A phenylalanine in a loop near the C-terminus was the most distinctive residue of the site on this target, a cupin domain protein. The rest of the site was also mostly loop, including a stretch rich in leucine and glutamine. The binder was a helical miniprotein of 91 residues. All structures and outcomes described here were computed, and none was measured in an experiment.

Target sequence: MSYFYTSKQGYYPDSFSSIHPHNNYTSGYNPLYQPTYLVRNDLSLNKGSQTGMESTGHQVMLLQDYGKRPLVIDIEKASQLNDKFRTALWTGEHFQVTLMRINVGEDIGLEVHPNTDQFIRIEEGQGLVQMGDSKDNLDFVANATEDYAIIVPAGKWHNLTNTGDKPLKVYVIYAPPQHPFGTVHPTKADAMAAE

Starting binder sequence: MTEEEKLVEEFLEKVEFESGEDMIEAADELLEKEDKELSELLQEAMEEVSERVVDAVQNAETDEELERALNLNEAQIVVFMKINKLLKKLQ

Predicted structure:
């Protein structure tokens, strides 16, 4: 398994948990919410100069929207590292990839996309899939677990509920794209407010 | 070239963001105008900023350079959220 972004020894946020000299951005956004990073860095900050030779090389997996750029990524790892309800990973002209985390006992929310097909792959956890032709009649019901694919045609009402005892980690492909470029929804509430 | 295009080009050309705060402040100056075309142009420009952030992470050779690159990544997420919220408001 390889990561496609180079990394260097010595990864460590050095000085503090806050980088804002003052907080001018409180209305409308919560600046404390951040995208999930993978920094495969088993090195601490260099305190004596020689630590890099003693550690394995590392790669950084940066969770952001890569847009239309070519991308090769360990999507299972990316899905597992994502701690946001939704993080856009790749947004092209014809489809969009997002990562989602659904907390224990939560669901993605009953919804329908009139013009977008949706592919969901479970990378960790398990859930209950419900689909139907109306929001009041979800007669297609199935359990899904790790490595299952869930395919939702455009116009189908659907929901996915975490029925396990750990976070449900998935990636989702929307064709065509469903969310704005760079979308991050830290929580389900943030996602519902954006709709 | 429109005024909006000039403002966004200046934003991109001045991208020597020393901190995530500097990036957010620069974006806020454009977003506070509440101009749909300007905000859409900024959204497009932020795609290039995302590429620069990836390059900054990949090319970092010191802890300080990596920390700065990760800080810029945090900031661009905030900027995308602000743009998306404003564009929804201006629909």
């Amino acid at each position: 398994m390889s990561y496609f972004y180079t990394s260097k020894q010595g990864y460590y946020p050095d000085s503090f948990s806050s980088i804002h000299p003052h907080n001018n951005y409180t209305s409308g956004y919560n600046p404390l919410y951040q995208p999930t990073y993978l920094v495969r860095n088993d090195l601490s900050l260099n305190k004596g100069s020689q630590t890099g030779m003693e550690s394995t090389g590392h790669q950084v997996m940066l969770l952001q929207d890569y847009g239309k750029r070519p991308l090769v990524i360990d999507i299972e790892k990316a899905s597992q590292l994502n701690d946001k309800f939704r993080t856009a990973l790749w947004t092209g002209e014809h489809f969009q990839v997002t990562l989602m985390r659904i907390n224990v006992g939560e669901d993605i929310g009953l919804e329908v996309h009139p013009n977008t097909d949706q592919f969901i792959r479970i990378e960790e956890g398990q859930g209950l899939v419900q689909m139907g032709d109306s929001k009041d009649n979800l007669d297609f019901v199935a359990n899904a677990t790790e490595d299952y694919a869930i395919i939702v045609p455009a116009g189908k009402w659907h929901n996915l509920t975490n029925t396990g005892d750990k976070p449900l980690k998935v990636y989702v492909i929307y064709a065509p794209p469903q969310h704005p470029f760079g979308t991050v929804h830290p929580t389900k509430a943030d996602a519902m407010a954006a709709e | 070239m429109t005024e909006e295009e000039k403002l966004v080009e200046e934003f991109l050309e001045k991208v020597e963001f020393e901190s995530g705060e500097d990036m957010i402040e620069a974006a806020d100056e454009l977003l506070e105008k509440e101009d749909k075309e300007l905000s859409e142009l900024l959204q497009e420009a932020m795609e290039e900023v995302s590429e620069r952030v990836v390059d900054a992470v990949q090319n970092a050779e010191t802890d300080e350079e990596l920390e700065r690159a990760l800080n810029l990544n945090e900031a661009q997420i905030v900027v995308f959220m602000k743009i998306n919220k404003l564009l929804k408001k201006l629909q």

In the starting model, binder helix 3 lay along the target's Val60, Leu62, Gln64 and Arg69, while helix 4 followed the loop from Pro180 to Pro186. Both helices touched that phenylalanine, Phe181. Each design was compared with the working design, the best found up to that point, which was initially the starting binder.

## Design 1: I24F

I24F replaced an isoleucine in binder helix 2 that had no steady contact with the target. The calculation disfavored it. Phe24 made no steady contact either, but the pose shifted: binder Asp55 gained a salt bridge to the target's Arg69, while binder Lys88 lost its hydrogen bonds to the backbone of Ala193 and Ala194. The effect was presumably indirect, perhaps arising from the packing between the binder's helices.

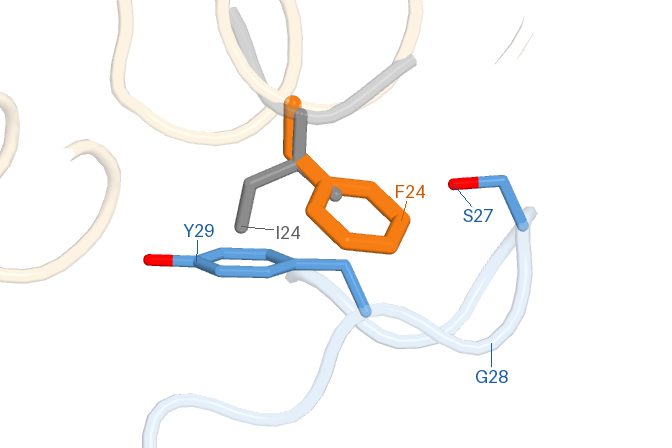
I24F near target Ser27, Gly28 and Tyr29, with the old binder laid onto the new pose, the old side chain gray, the new one orange and target residues blue. In every panel, a dashed line is a polar contact in that particular model; the text follows the consensus of the predictions, so the two can differ.

## Design 2: E51L

Glu51 in binder helix 3, which packed against the target's Arg69, became leucine. Predicted affinity decreased. Leu51 still lay against Arg69, but the binder adopted a different pose. A hydrophobic side chain may have been a poor neighbor for the charged arginine.

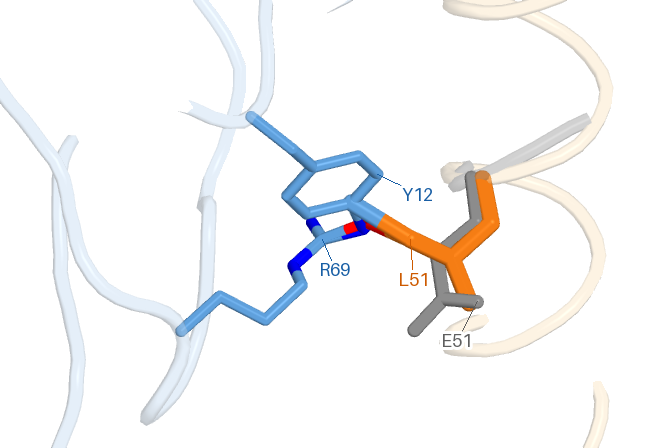
E51L with target Tyr12 and Arg69, the old binder laid onto the new pose.

## Design 3: S50K

Binder Ser50, also in helix 3, hydrogen-bonded through its backbone to the target's Gln64. With S50K, the modelled interface deteriorated sharply, and the binder could not be placed with confidence. There were thus no reliable contacts to interpret, although a long, positive side chain plausibly fitted badly so close to the target and its Arg69.

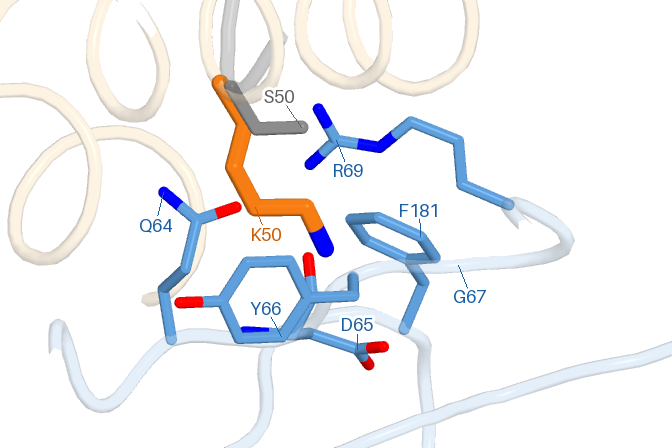
S50K laid onto the earlier design's pose, with target Gln64, Asp65, Tyr66, Arg69 and Phe181.

## Design 4: V54M

V54M lengthened a helix 3 side chain that rested on the target's Leu62 and Gln64. The mutation was expected to hurt binding. Met54 kept those partners and reached Tyr66, but the pose shifted and binder Lys88 lost its bonds to Ala193 and Ala194. The added local packing apparently did not make up for the rearrangement.

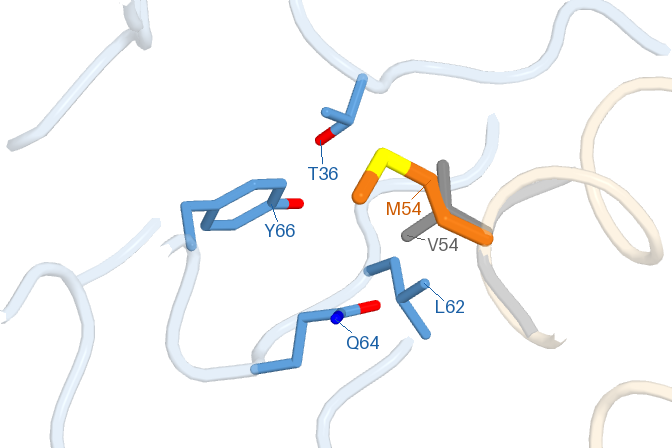
V54M with target Leu62, Gln64 and Tyr66, the old binder laid onto the new pose.

## Design 5: N84H

In binder helix 4, Asn84 packed against the target's Pro180 and was changed to histidine. Predicted affinity increased greatly, and N84H was carried into the working design.

His84 kept the Pro180 contact and added a hydrogen bond to the backbone of Phe181. In the shifted pose, binder Gln43 also bonded to that backbone, and Ser50 bonded to the target's Gln64 and the backbone of Asp65. Imidazole probably suited this loop because it offered both a flat face for packing and a polar nitrogen for exposed backbone groups. Binder Glu51 left Arg69, and Lys88 again lost its bonds to Ala193 and Ala194, so those bonds were evidently dispensable.

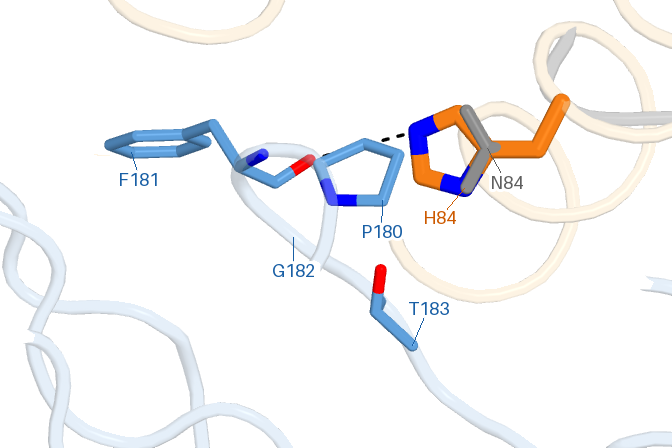
N84H with target Pro180, Phe181, Gly182 and Thr183, the old binder laid onto the new pose.

## Design 6: Q43R/K88L

Q43R/K88L altered binder Gln43 in helix 3 and Lys88 in helix 4, then hydrogen-bonded to the backbone of the target's Phe181 and Glu195, respectively. The calculation strongly disfavored the pair. Arg43 found no steady partner, Leu88 merely packed against Ala194, and binder Ser50 lost its bond to Asp65. The loss of polar anchoring was a likely cause, but the two mutations could not be separated.

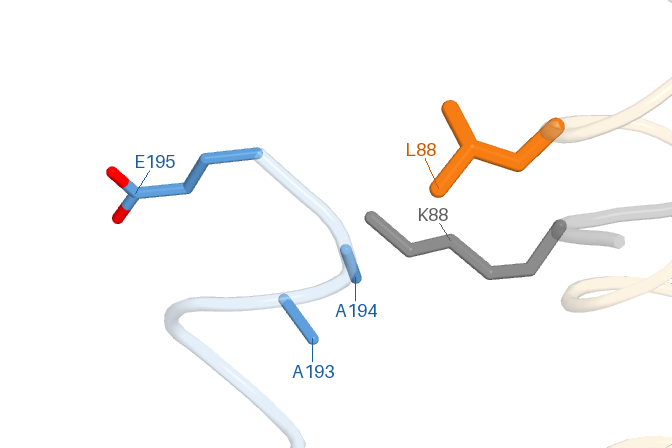
K88L with target Ala193, Ala194 and Glu195.

## Design 7: N73R

Asn73 in binder helix 4 lay against the target's Leu62. Arginine in its place left predicted affinity essentially unchanged. Arg73 kept that packing and formed hydrogen bonds to the backbone of the target's Thr51 and Leu63. The cost of immobilizing and desolvating a flexible, charged side chain may have offset them.

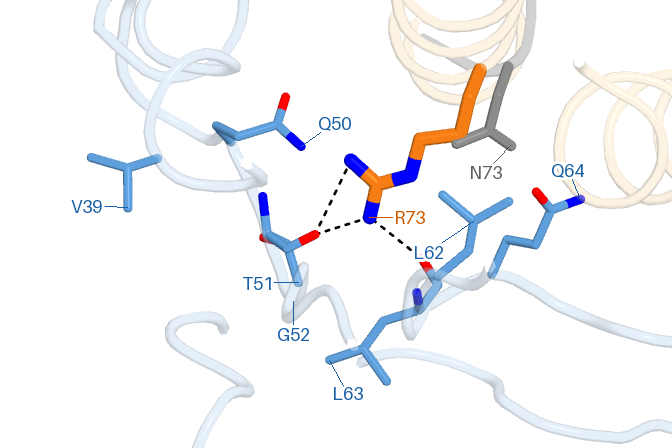
N73R with target Thr51, Leu62, Leu63 and Gln64.

## Design 8: V53T

V53T introduced a hydroxyl into helix 3, where binder Val53 only grazed the target's Gln64. The calculation was indifferent to it. Thr53 remained just as peripheral, which probably explained why a polar residue of similar shape was tolerated.

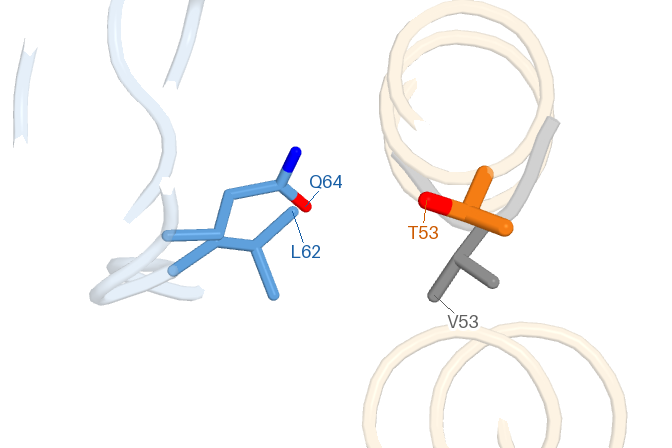
V53T with target Leu62 and Gln64.

## Design 9: V54Y/I77D

V54Y/I77D changed binder Val54, then packed against the target's Gln64, Tyr66 and Arg69, together with Ile77 in helix 4, which rested on Val184. The modelled interface improved, and both mutations joined N84H in the working design.

Tyr54 packed against Leu62 and Tyr66 and hydrogen-bonded to Gln59, while Asp77 stayed on Val184. As the pose shifted, binder Val57 and Gln58 engaged the target's Val60 and Glu51 returned to Arg69, although Ser50 lost its bonds to Gln64 and Asp65. The reseating of helix 3 may have supplied the gain, but neither mutation could be credited individually.

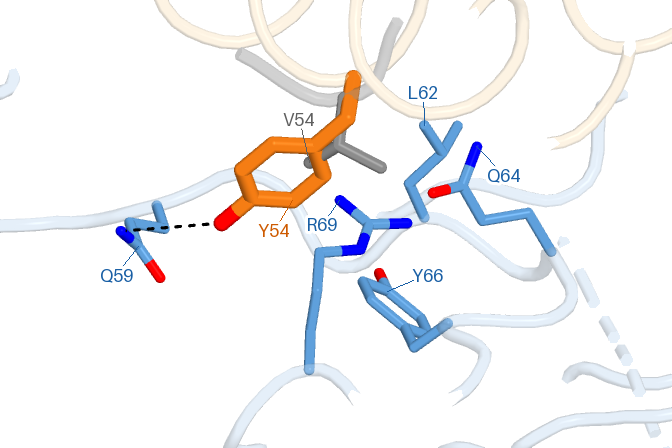
V54Y with target Gln59, Leu62, Gln64, Tyr66 and Arg69.

## Design 10: E51R

E51R reversed the charge of the binder residue lying against the target's Arg69. Predicted affinity held roughly steady. Arg51 packed there too, while binder Gln43 lost its bond to Phe181. Given the earlier leucine result, this position seemed to prefer a long polar side chain of either charge, though the two were tested in different backgrounds.

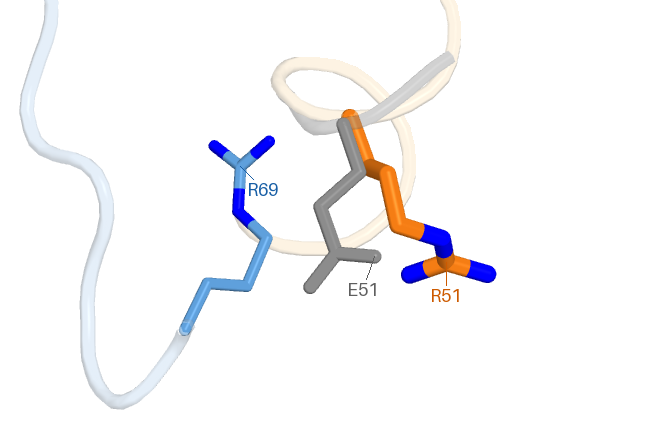
E51R with target Arg69.

## Design 11: Q58A

Binder Gln58 in helix 3 packed against the target's Gln59 and Val60 and hydrogen-bonded to the Val60 backbone. Trimming it to alanine was expected neither to help nor to hurt. Ala58 had no steady contact and the pose was different, suggesting that the glutamine had contributed little net benefit.

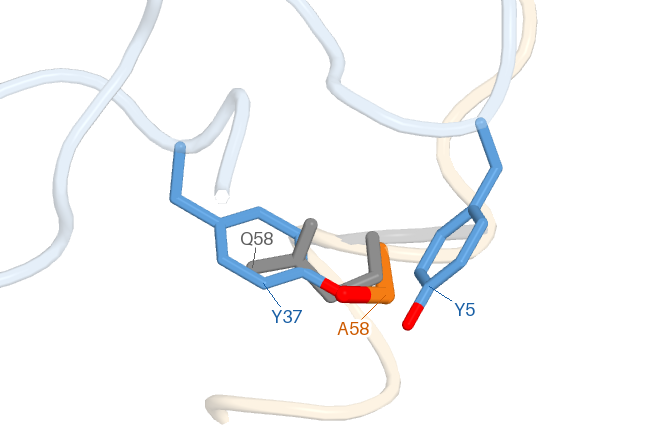
Q58A with target Tyr5 and Tyr37, the old binder laid onto the new pose.

## Design 12: F80W

F80W enlarged the helix 4 aromatic residue that lay on the target's Phe181 and Gly182. The modelled interface was about as good as before. Trp80 touched the same residues, and binder Gln43 lost its bond to Phe181. The larger ring apparently found no further useful surface.

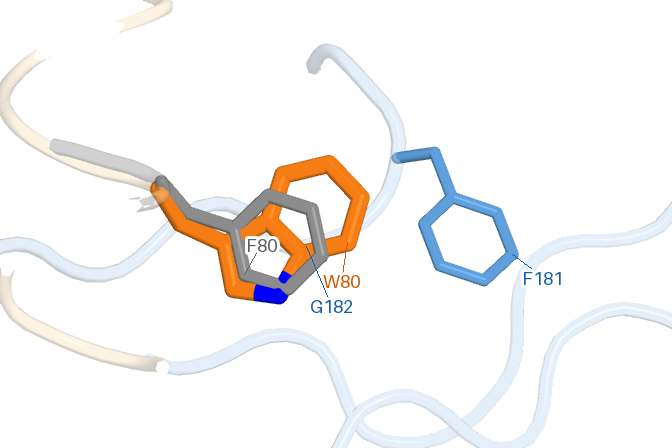
F80W with target Phe181 and Gly182, the old binder laid onto the new pose.

## Design 13: D77G

D77G removed the binder side chain resting on the target's Val184. The calculation showed no clear preference. Gly77 scarcely reached Val184, but in the shifted pose binder Glu74 formed a salt bridge with the target's Lys84, and binder Met81 met Asp190. Either these contacts compensated or the aspartate had added little.

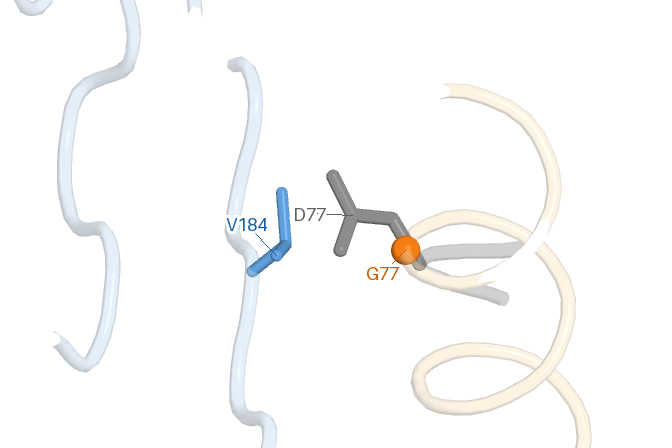
D77G with target Val184.

## Design 14: Q58E

Binder Gln58, with its contacts to the target's Gln59 and Val60, was next changed to glutamate. Predicted affinity hardly moved. Glu58 had no steady partner, and binder Leu66 packed against Val60 instead. Like the alanine variant, this suggested that the glutamine's hydrogen bond was optional.

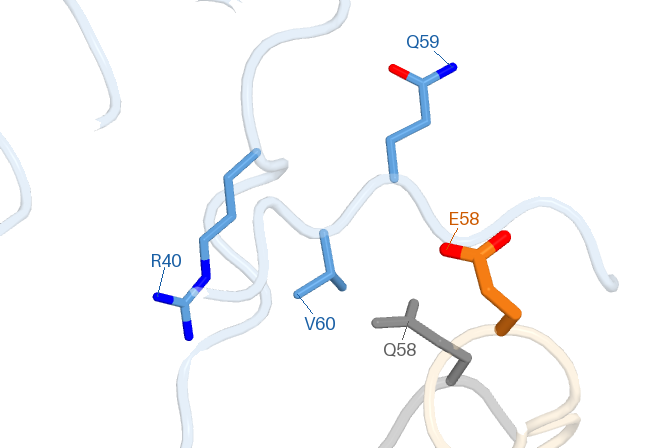
Q58E with target Arg40, Gln59 and Val60.

## Design 15: Y54N

Y54N shortened the binder residue that bonded to the target's Gln59 and packed against Leu62 and Tyr66. The modelled interface neither improved nor deteriorated appreciably. Asn54 kept only the Leu62 contact, so the ring and its hydrogen bond seemed unnecessary in this background. The earlier gain from V54Y/I77D could therefore not simply be assigned to them.

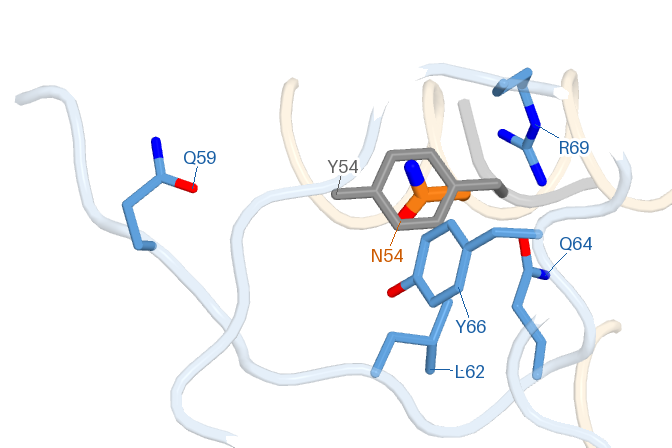
Y54N with target Gln59, Leu62, Gln64, Tyr66 and Arg69.

## Design 16: F80N

Binder Phe80, packed against the target's Phe181 and Gly182, became asparagine. The calculation favored the mutation, and it entered the working design.

Asn80 touched Gly182 alone. The pose shifted so that binder Met46 packed against Phe181 and Ser50 bonded to Arg69 and the backbone of Asp65, while Gln43 lost its bond to Phe181. Since tryptophan had offered nothing over phenylalanine, the smaller residue may have helped by letting helix 3 settle against the target.

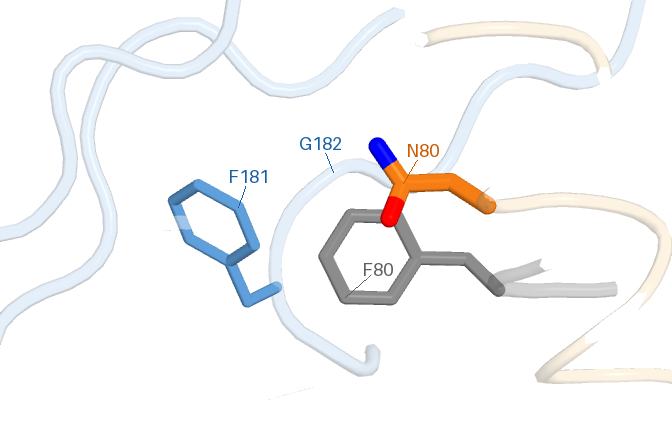
F80N with target Phe181 and Gly182.

## Design 17: V78F

V78F placed an aromatic ring in helix 4, where binder Val78 touched the target's Phe16. Predicted affinity stayed about level, and the mutation was not kept. Phe78 packed against Tyr29 instead, and binder Met81 gained contact with Val184. One hydrophobic contact seemed to have been traded for another.

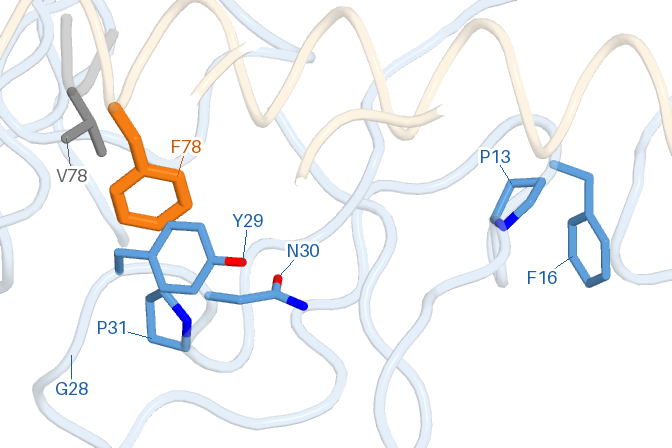
V78F with target Pro13, Phe16, Tyr29 and Pro31.

## What the target wanted from a binder

The best design overall was design 16, carrying V54Y/I77D/F80N/N84H. The calculation favored it by a wide margin over the starting binder and modelled its interface with confidence.

Final binder sequence: MTEEEKLVEEFLEKVEFESGEDMIEAADELLEKEDKELSELLQEAMEEVSERVYDAVQNAETDEELERALNLNEAQDVVNMKIHKLLKKLQ

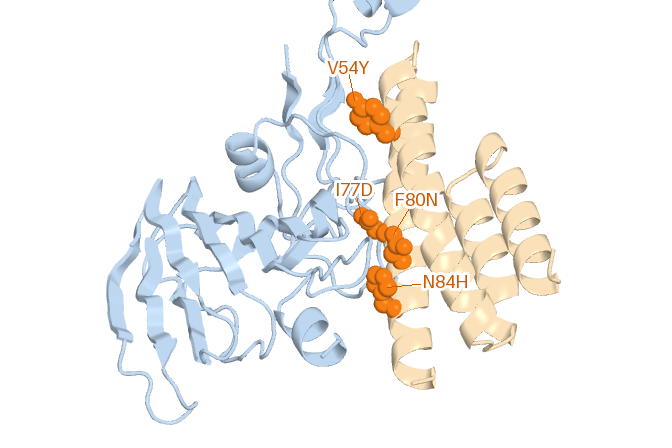
The whole final complex, with the target pale blue, the binder pale orange and side chains that differ from the start as orange spheres.

The predictions chiefly favored a good fit around the target's Phe181 loop. This meant histidine at binder position 84, packing on Pro180 and Thr183 and bonding to the Phe181 backbone, and asparagine rather than an aromatic residue at position 80, with binder Met46 and Glu47 covering Phe181. Along helix 3 they favored a small hydrogen-bonding serine at 50 and a long polar residue at 51, facing the target's Gln64, Asp65 and Arg69.

Binder Val57 against Val60 and Leu62, and Met81 against Phe16 and Pro186, supplied hydrophobic packing but were never varied. Tyrosine at 54 and aspartate at 77 were favored as a pair, yet each could be replaced singly. Binder positions 53, 58, 73 and 78 tolerated the substitutions tried, and new hydrogen bonds or larger rings did not in themselves raise predicted affinity.

The predictions argued most strongly against lysine at binder position 50 and against Q43R/K88L, which made Gln43 and Lys88 prudent to keep, the latter bonding to the backbone of the target's C-terminus. They also disfavored leucine at 51, methionine at 54 and, away from the interface, phenylalanine at 24.